Designing a minibinder against a DinB-like protein

How can a small protein grip a surface where charged and polar side chains lie among hydrophobic ones? Covering nonpolar atoms is usually favorable, but taking water away from their polar neighbors has a price. That was the problem posed by this site on a DinB-like domain-containing protein from Paenibacillaceae.

The target sequence was: MSEITLRSIHDFRATYALIQQAIEDLTEGQLVWKPAVDKWSIKEVAAHLVDASLVHSIRIRKIVAEGSAQLPPFLLYDQDAWVADSRANETSIAEILSAFQAILYYNALFYERLTEADWSKKGLNGEKEVTISDLFQGFINHVNIHVRQIDRNKAAWSVK

The starting minibinder, 64 residues long, was: QYTEYVTPLAVVFFYAEQNTAYIYFEEGVTKEEQEKFVKGIREYFKEKGYPNIKVFTPEDFNIR

The predicted pose of the binder on its target:
């Protein structure tokens, strides 16, 4: 026993349900409400999770497919700029969630076919080496953090 | 699997078997405060028997 791999693809797939349940039964007014001018609405948080899933997909695929000779650098993006451009508050929450689910499904298929060696393959964030396993667990943690953010928005709405 | 620490500055997910911590800062935490917190996390886990813990922050994944 030498390598410990976080391979709960079930937990990865279940991130959709975490978001869907956090948003279930919210009114349009709750979904578009921004707690402050510089804070995201719930729709904007959801749109961010779609954006992050797209970038995640590119990172993991480049690492596994292209990384044998040199460690691939991360694709970087300006997440605030992407959310602002998305016009998430003018988009159906059902469509945003559908996009998240589709990208999640495609990424889950990728993870399901990885060999044991693939999980240790690395990319670079600047000089920091990041494995596929690190990215996998990071994705799940990131969704959980944003569910907490959604819950805080719901609580703030209820007392505004 | 993991231990969760909820603090005023951050939520920390600690994975003992991977010798790894993921740190997610609350809004408004400055980069200077983040760096101090990470340093404190390394010292805390060093004292708990986990020297050289691998630490990830949102910046390490270019995420918020």
């Amino acid at each position: 026993m030498s390598e410990i791999t976080l391979r709960s693809i079930h937990d990865f797939r279940a991130t959709y349900a975490l978001i869907q349940q956090a948003i279930e039964d919210l009114t349009e007014g709750q979904l578009v409400w921004k707690p402050a001018v510089d804070k995201w609405s719930i729709k904007e948080v959801a749109a961010h999770l779609v954006d992050a899933s797209l970038v995640h997909s590119i990172r993991i695929r480049k690492i596994v497919a292209e990384g044998s000779a040199q460690l691939p650098p991360f694709l970087l993006y300006d997440q605030d700029a992407w959310v602002a451009d998305s016009r998430a508050n003018e988009t159906s929450i059902a469509e945003i969630l559908s996009a998240f689910q589709a990208i999640l499904y495609y990424n889950a298929l990728f993870y399901e076919r990885l060999t044991e060696a693939d999980w240790s393959k690395k990319g670079l964030n600047g000089e920091k080496e990041v494995t596929i396993s690190d990215l996998f667990q990071g994705f799940i943690n990131h969704v959980n953090i944003h569910v907490r953010q959604i819950d805080r928005n719901k609580a703030a709405w209820s007392v505004k | 699997q993991y231990t969760e620490y909820v603090t005023p500055l951050a939520v920390v997910f600690f994975y003992a078997e991977q010798n790894t911590a993921y740190i997610y800062f609350e809004e408004g935490v400055t980069k200077e405060e983040q760096e101090k917190f990470v340093k404190g996390i390394r010292e805390y886990f060093k004292e708990k028997g986990y020297p050289n813990i691998k630490v990830f922050t949102p910046e390490d994944f270019n995420i918020r």

All structures and shifts in binding were computed, not measured. Each round modified the baseline, meaning the best design up to that point.

1. The first round changed Y to H at position 2 and Y to F at position 22, and the modelled interaction got stronger. Neither residue at loop position 2 made steady target contact. On the third strand, F22 still lay against target Q137 and G138 but lacked tyrosine's hydrogen bond to the backbone of target D134. That bond was apparently dispensable, though the contacts did not explain the gain. Both changes entered the baseline.

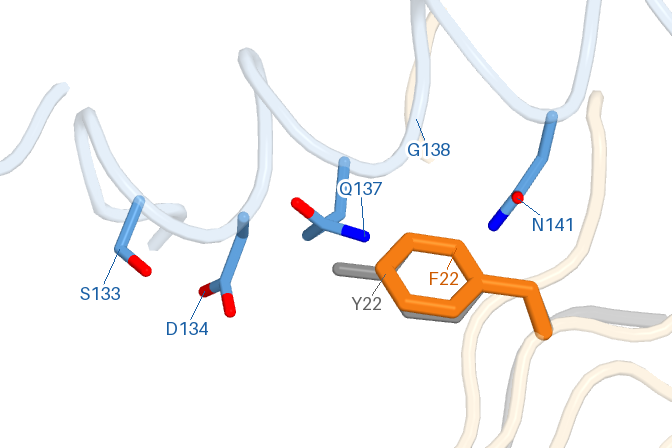
Y to F at position 22 beside target D134, Q137 and G138, with the old side chain gray, the new one orange and target residues blue. In every panel, a dashed line is a polar contact in that particular model; the text counts only contacts that most of the models share.

2. Changing E to I at position 17 was predicted to be neutral. This loop residue went from grazing target I4 to grazing target L6, probably too lightly for a hydrophobic side chain to pay off. The baseline kept E17.

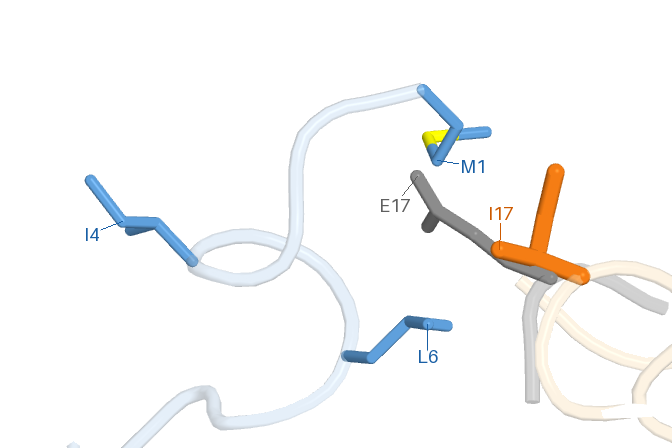
E to I at position 17, near target M1, I4 and L6.

3. Q to Y at position 1, together with Y to F at position 24, weakened the modelled interaction. Position 1 had no steady partner either way. F24 kept its packing against target N141 and I145 and added H142, but lost a hydrogen bond to the backbone of target G138. That hydroxyl may have mattered, although it was not tested alone. Neither change was kept.

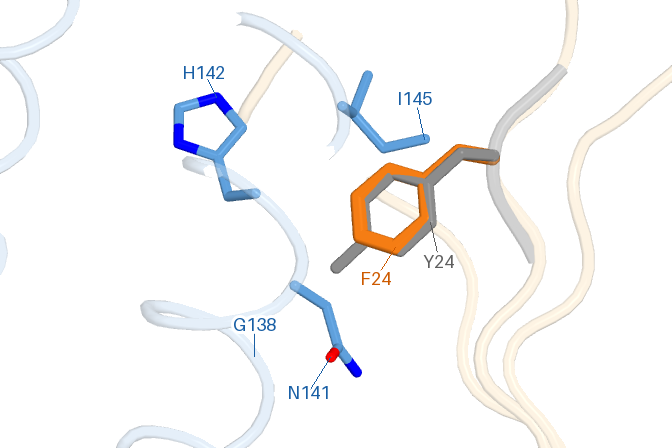
Y to F at position 24, with target G138, N141, H142 and I145.

4. With Y to F at position 15, predicted binding stayed about the same. On the second strand, tyrosine had hydrogen-bonded to target Q137 and N141, whereas phenylalanine simply rested against them. Perhaps those bonds were worth little more than bonds to water. Y15 stayed.

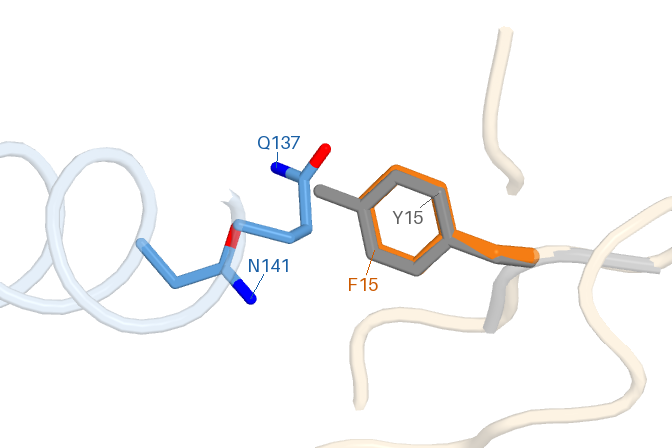
Y to F at position 15, beside target Q137 and N141.

5. D to G at position 60 was predicted to be strongly deleterious. From the binder's second helix, D60 had formed a salt bridge with target K128 and a backbone hydrogen bond to target N125. The variant could not be reliably placed on the target and was dropped. Glycine removed the charge and may also have loosened the helix.

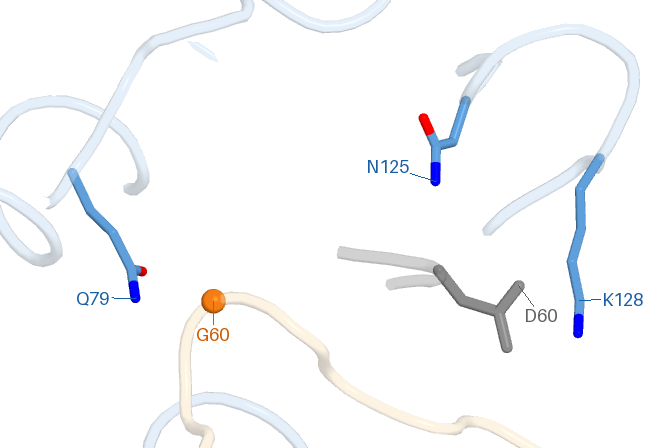
D to G at position 60, overlaid on the earlier pose near target N125 and K128.

6. Next came V to M at position 11, F to V at position 13 and D to K at position 60, and the modelled interaction became far weaker. V11 and F13 had both covered target I145, with F13 also reaching target N141. No dependable arrangement emerged, so the baseline stood. Lysine might have repelled target K128, but disturbed strand packing could also have contributed.

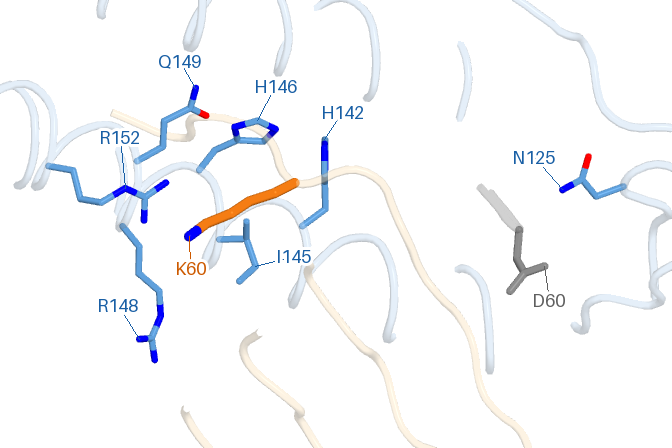
D to K at position 60, superimposed on the earlier pose, with target residues including N125, H142 and I145.

7. Y to Q at position 24, V to Y at position 55 and N to Y at position 62 were jointly predicted to be beneficial. The binder shifted on the target. Q24 retained only its contact with target I145, position 55 lost its backbone hydrogen bond to target K128, and position 62 traded target L76 for H142. Elsewhere, binder H2 gained a hydrogen bond to target N144, and binder V11 moved from target I145 to R148. The gain may have reflected this whole rearrangement, and all three changes were carried forward.

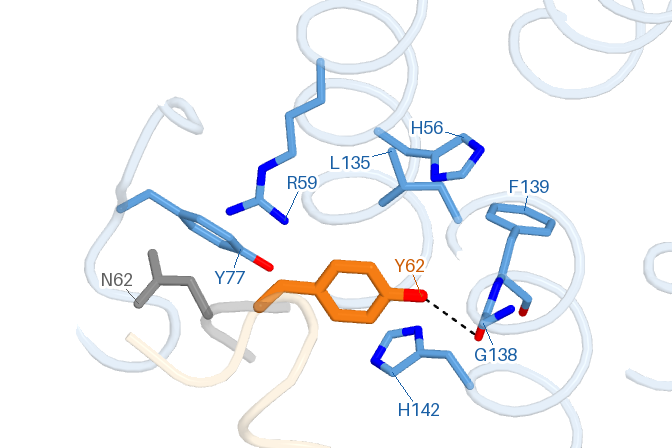
N to Y at position 62, among target R59, Y77, G138 and H142.

8. The change from F to L at position 56 made the modelled interaction weaker. On the fourth strand, the ring had pressed against target D134, which leucine only brushed. Binder F61 also lost contact with target L135. Leucine was probably a poorer fit for this space, and F56 remained.

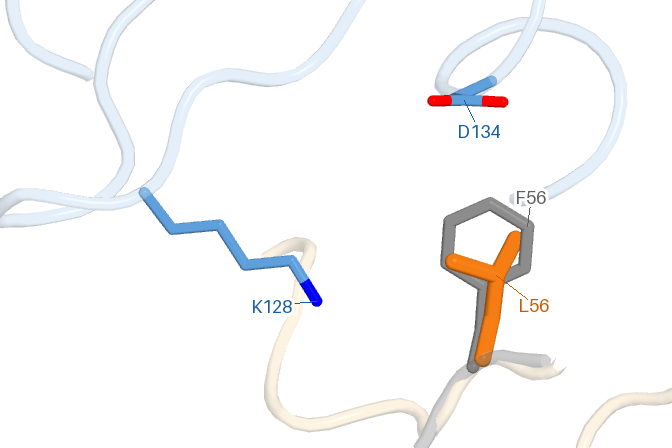
F to L at position 56, near target K128 and D134.

9. The same substitution, F to L at position 61, was predicted to be beneficial. Leucine held on to target V130 and D134 while giving up L135, G138 and a backbone hydrogen bond to R59. Binder Y62 now reached target G138, and binder Q18 hydrogen-bonded to target S8. The smaller side chain plausibly gave its neighbor room to settle. L61 joined the baseline.

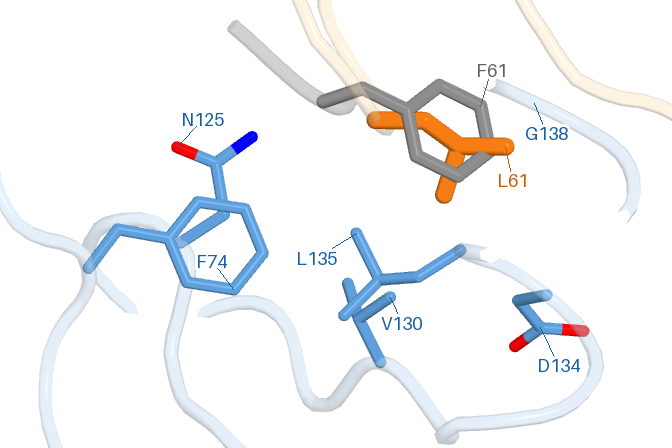
F to L at position 61, with target V130, D134, L135 and G138.

10. I to L at position 53 and I to L at position 63 left predicted binding essentially unchanged. Neither loop isoleucine had a steady target partner, and afterward L63 merely skimmed target Q79. Such conservative, peripheral changes presumably had little to act on, and they were not retained.

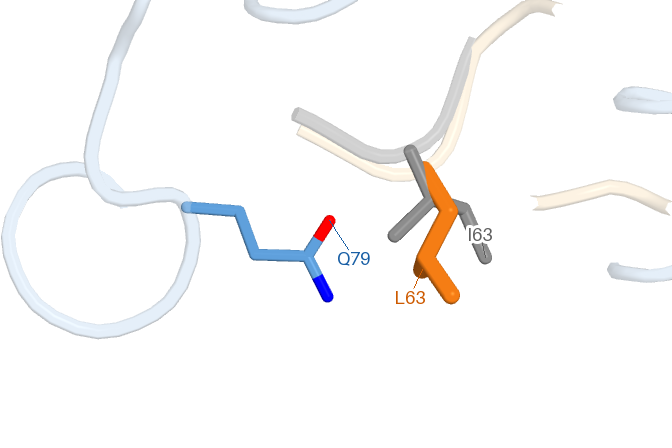
I to L at position 63, beside target Q79.

11. Pairing Q to F at position 24 with F to Y at position 45 was predicted to be deleterious. Position 45 made no lasting target contact in either form. F24 added target N141 and H142 to its I145 contact, but the binder shifted, separating its H2 from target N144 and undoing its E4 packing against target R148. The local gain may have cost more elsewhere, and the baseline stood.

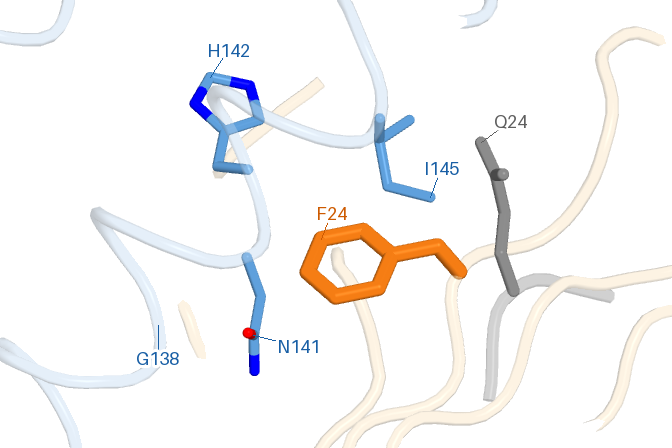
Q to F at position 24, facing target N141, H142 and I145.

12. This round combined Q to F at position 24, K to R at position 54 and I to L at position 63, and the modelled interaction weakened. R54 preserved the salt bridge to target D134, L63 reached target H142, and F24 again spread across target N141, H142 and I145. The binder shifted and lost the same H2 and E4 contacts, implicating the shared F24 without proving it responsible. Nothing was kept.

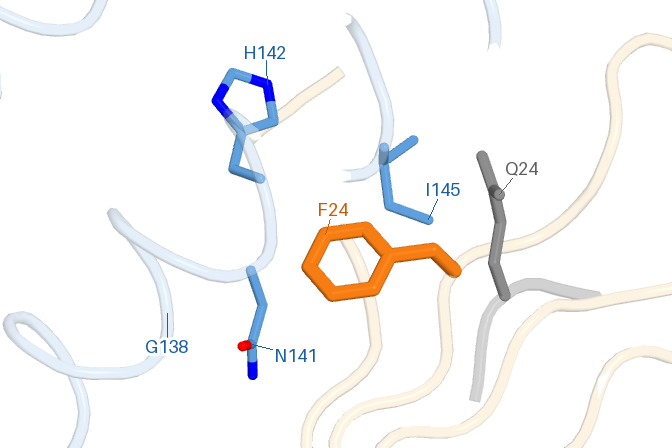
Q to F at position 24, alongside target G138, N141, H142 and I145.

13. Together, V to W at position 6, Q to Y at position 18 and K to N at position 54 were predicted to be severely deleterious. W6 leaned on target R148, which valine had only grazed, and position 18 switched its hydrogen bond from target S8 to D11. N54, however, lost the salt bridge to target D134. That loss may have outweighed the new packing, and the set was discarded.

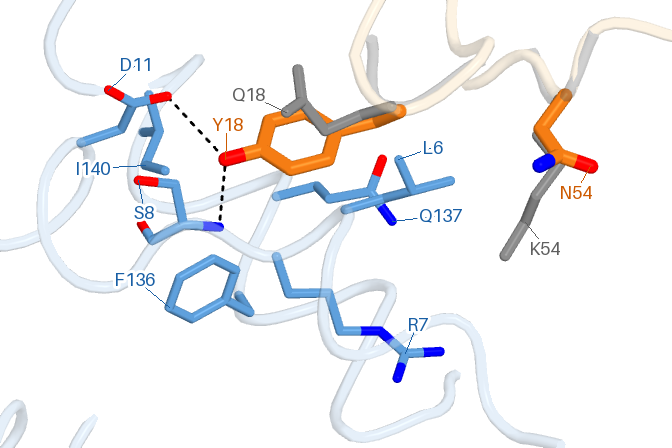
Q to Y at position 18 and K to N at position 54, with target R7, S8, D11 and Q137.

14. After L to K at position 61 and R to V at position 64, the modelled interaction was much weaker. L61 had sat against target V130 and D134, while R64 had only fleeting contacts, including target Y77 and Q79. The variant had no trustworthy placement and was set aside. Putting a charge beside hydrophobic target V130 was one possible cause.

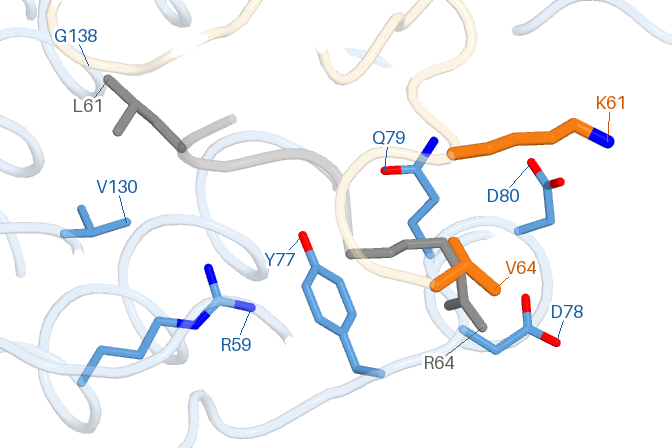
L to K at position 61 and R to V at position 64, near target R59, Y77, Q79 and V130.

15. H to S at position 2 with F to R at position 56 sharply reduced predicted binding. Serine lost histidine's hydrogen bond to target N144. R56 replaced ring packing with a salt bridge to target D134, but binder K54 lost its own, suggesting competition for one carboxylate. The baseline was unchanged.

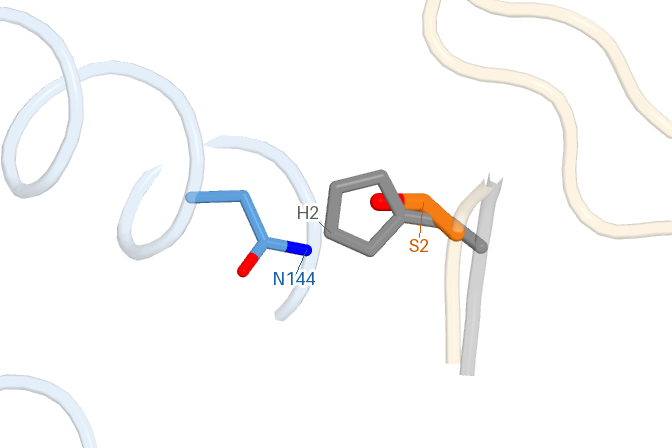
H to S at position 2, beside target N144.

16. Q to G at position 18, Q to I at position 24 and F to A at position 56 were predicted to be highly deleterious. Q18 had engaged target S8 and Q137, Q24 target I145, and F56 target D134. Altering these supports together may have removed too much, but the variant's placement was too uncertain to tell. It was not kept.

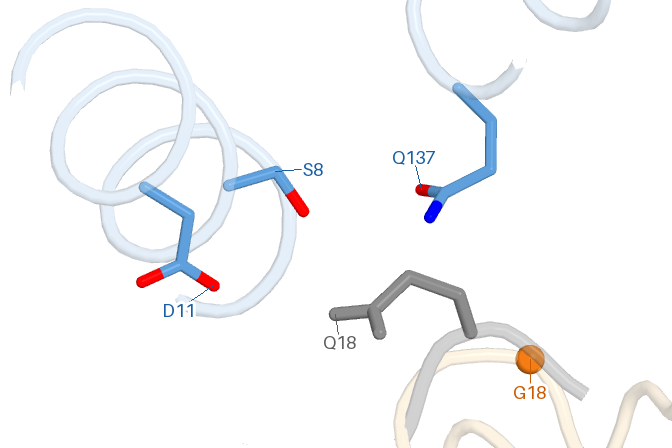
Q to G at position 18, laid over the earlier pose near target S8, D11 and Q137.

The best design was therefore the baseline from round 9, carrying H2, F22, Q24, Y55, L61 and Y62. It was predicted to bind far better than the starting design, with a confidently modelled interface.

Its sequence was: QHTEYVTPLAVVFFYAEQNTAFIQFEEGVTKEEQEKFVKGIREYFKEKGYPNIKYFTPEDLYIR

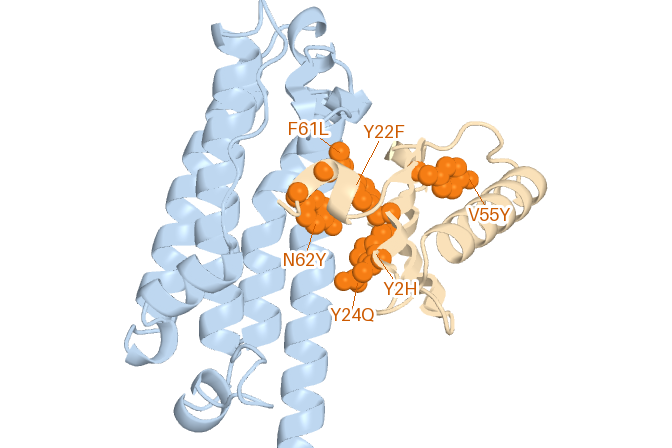
The final complex, with the target pale blue, the binder pale orange and side chains that differ from the start as orange spheres.

What did this target want from a binder? The predictions favored aromatic side chains at binder positions 13, 15, 22 and 62, covering the target helix from Q137 to R148. A hydroxyl appeared optional at 15 and unnecessary at 22. Near target D134, shape mattered: phenylalanine was preferred to leucine at binder position 56, and leucine to phenylalanine at 61.

Around that packing, the favored model matched charges, pairing binder D60 with target K128, binder K54 with target D134, and binder E4 and E17 with target R148 and R7. Binder H2 added a hydrogen bond to target N144. Among these, the case for aspartate at 60 was the most direct.

The predictions argued against losing that aspartate or the ring at 56. More tentatively, because those changes came in combinations, they also disfavored a wholly nonpolar residue at 24, a neutral one at 54 and a charged one at 61.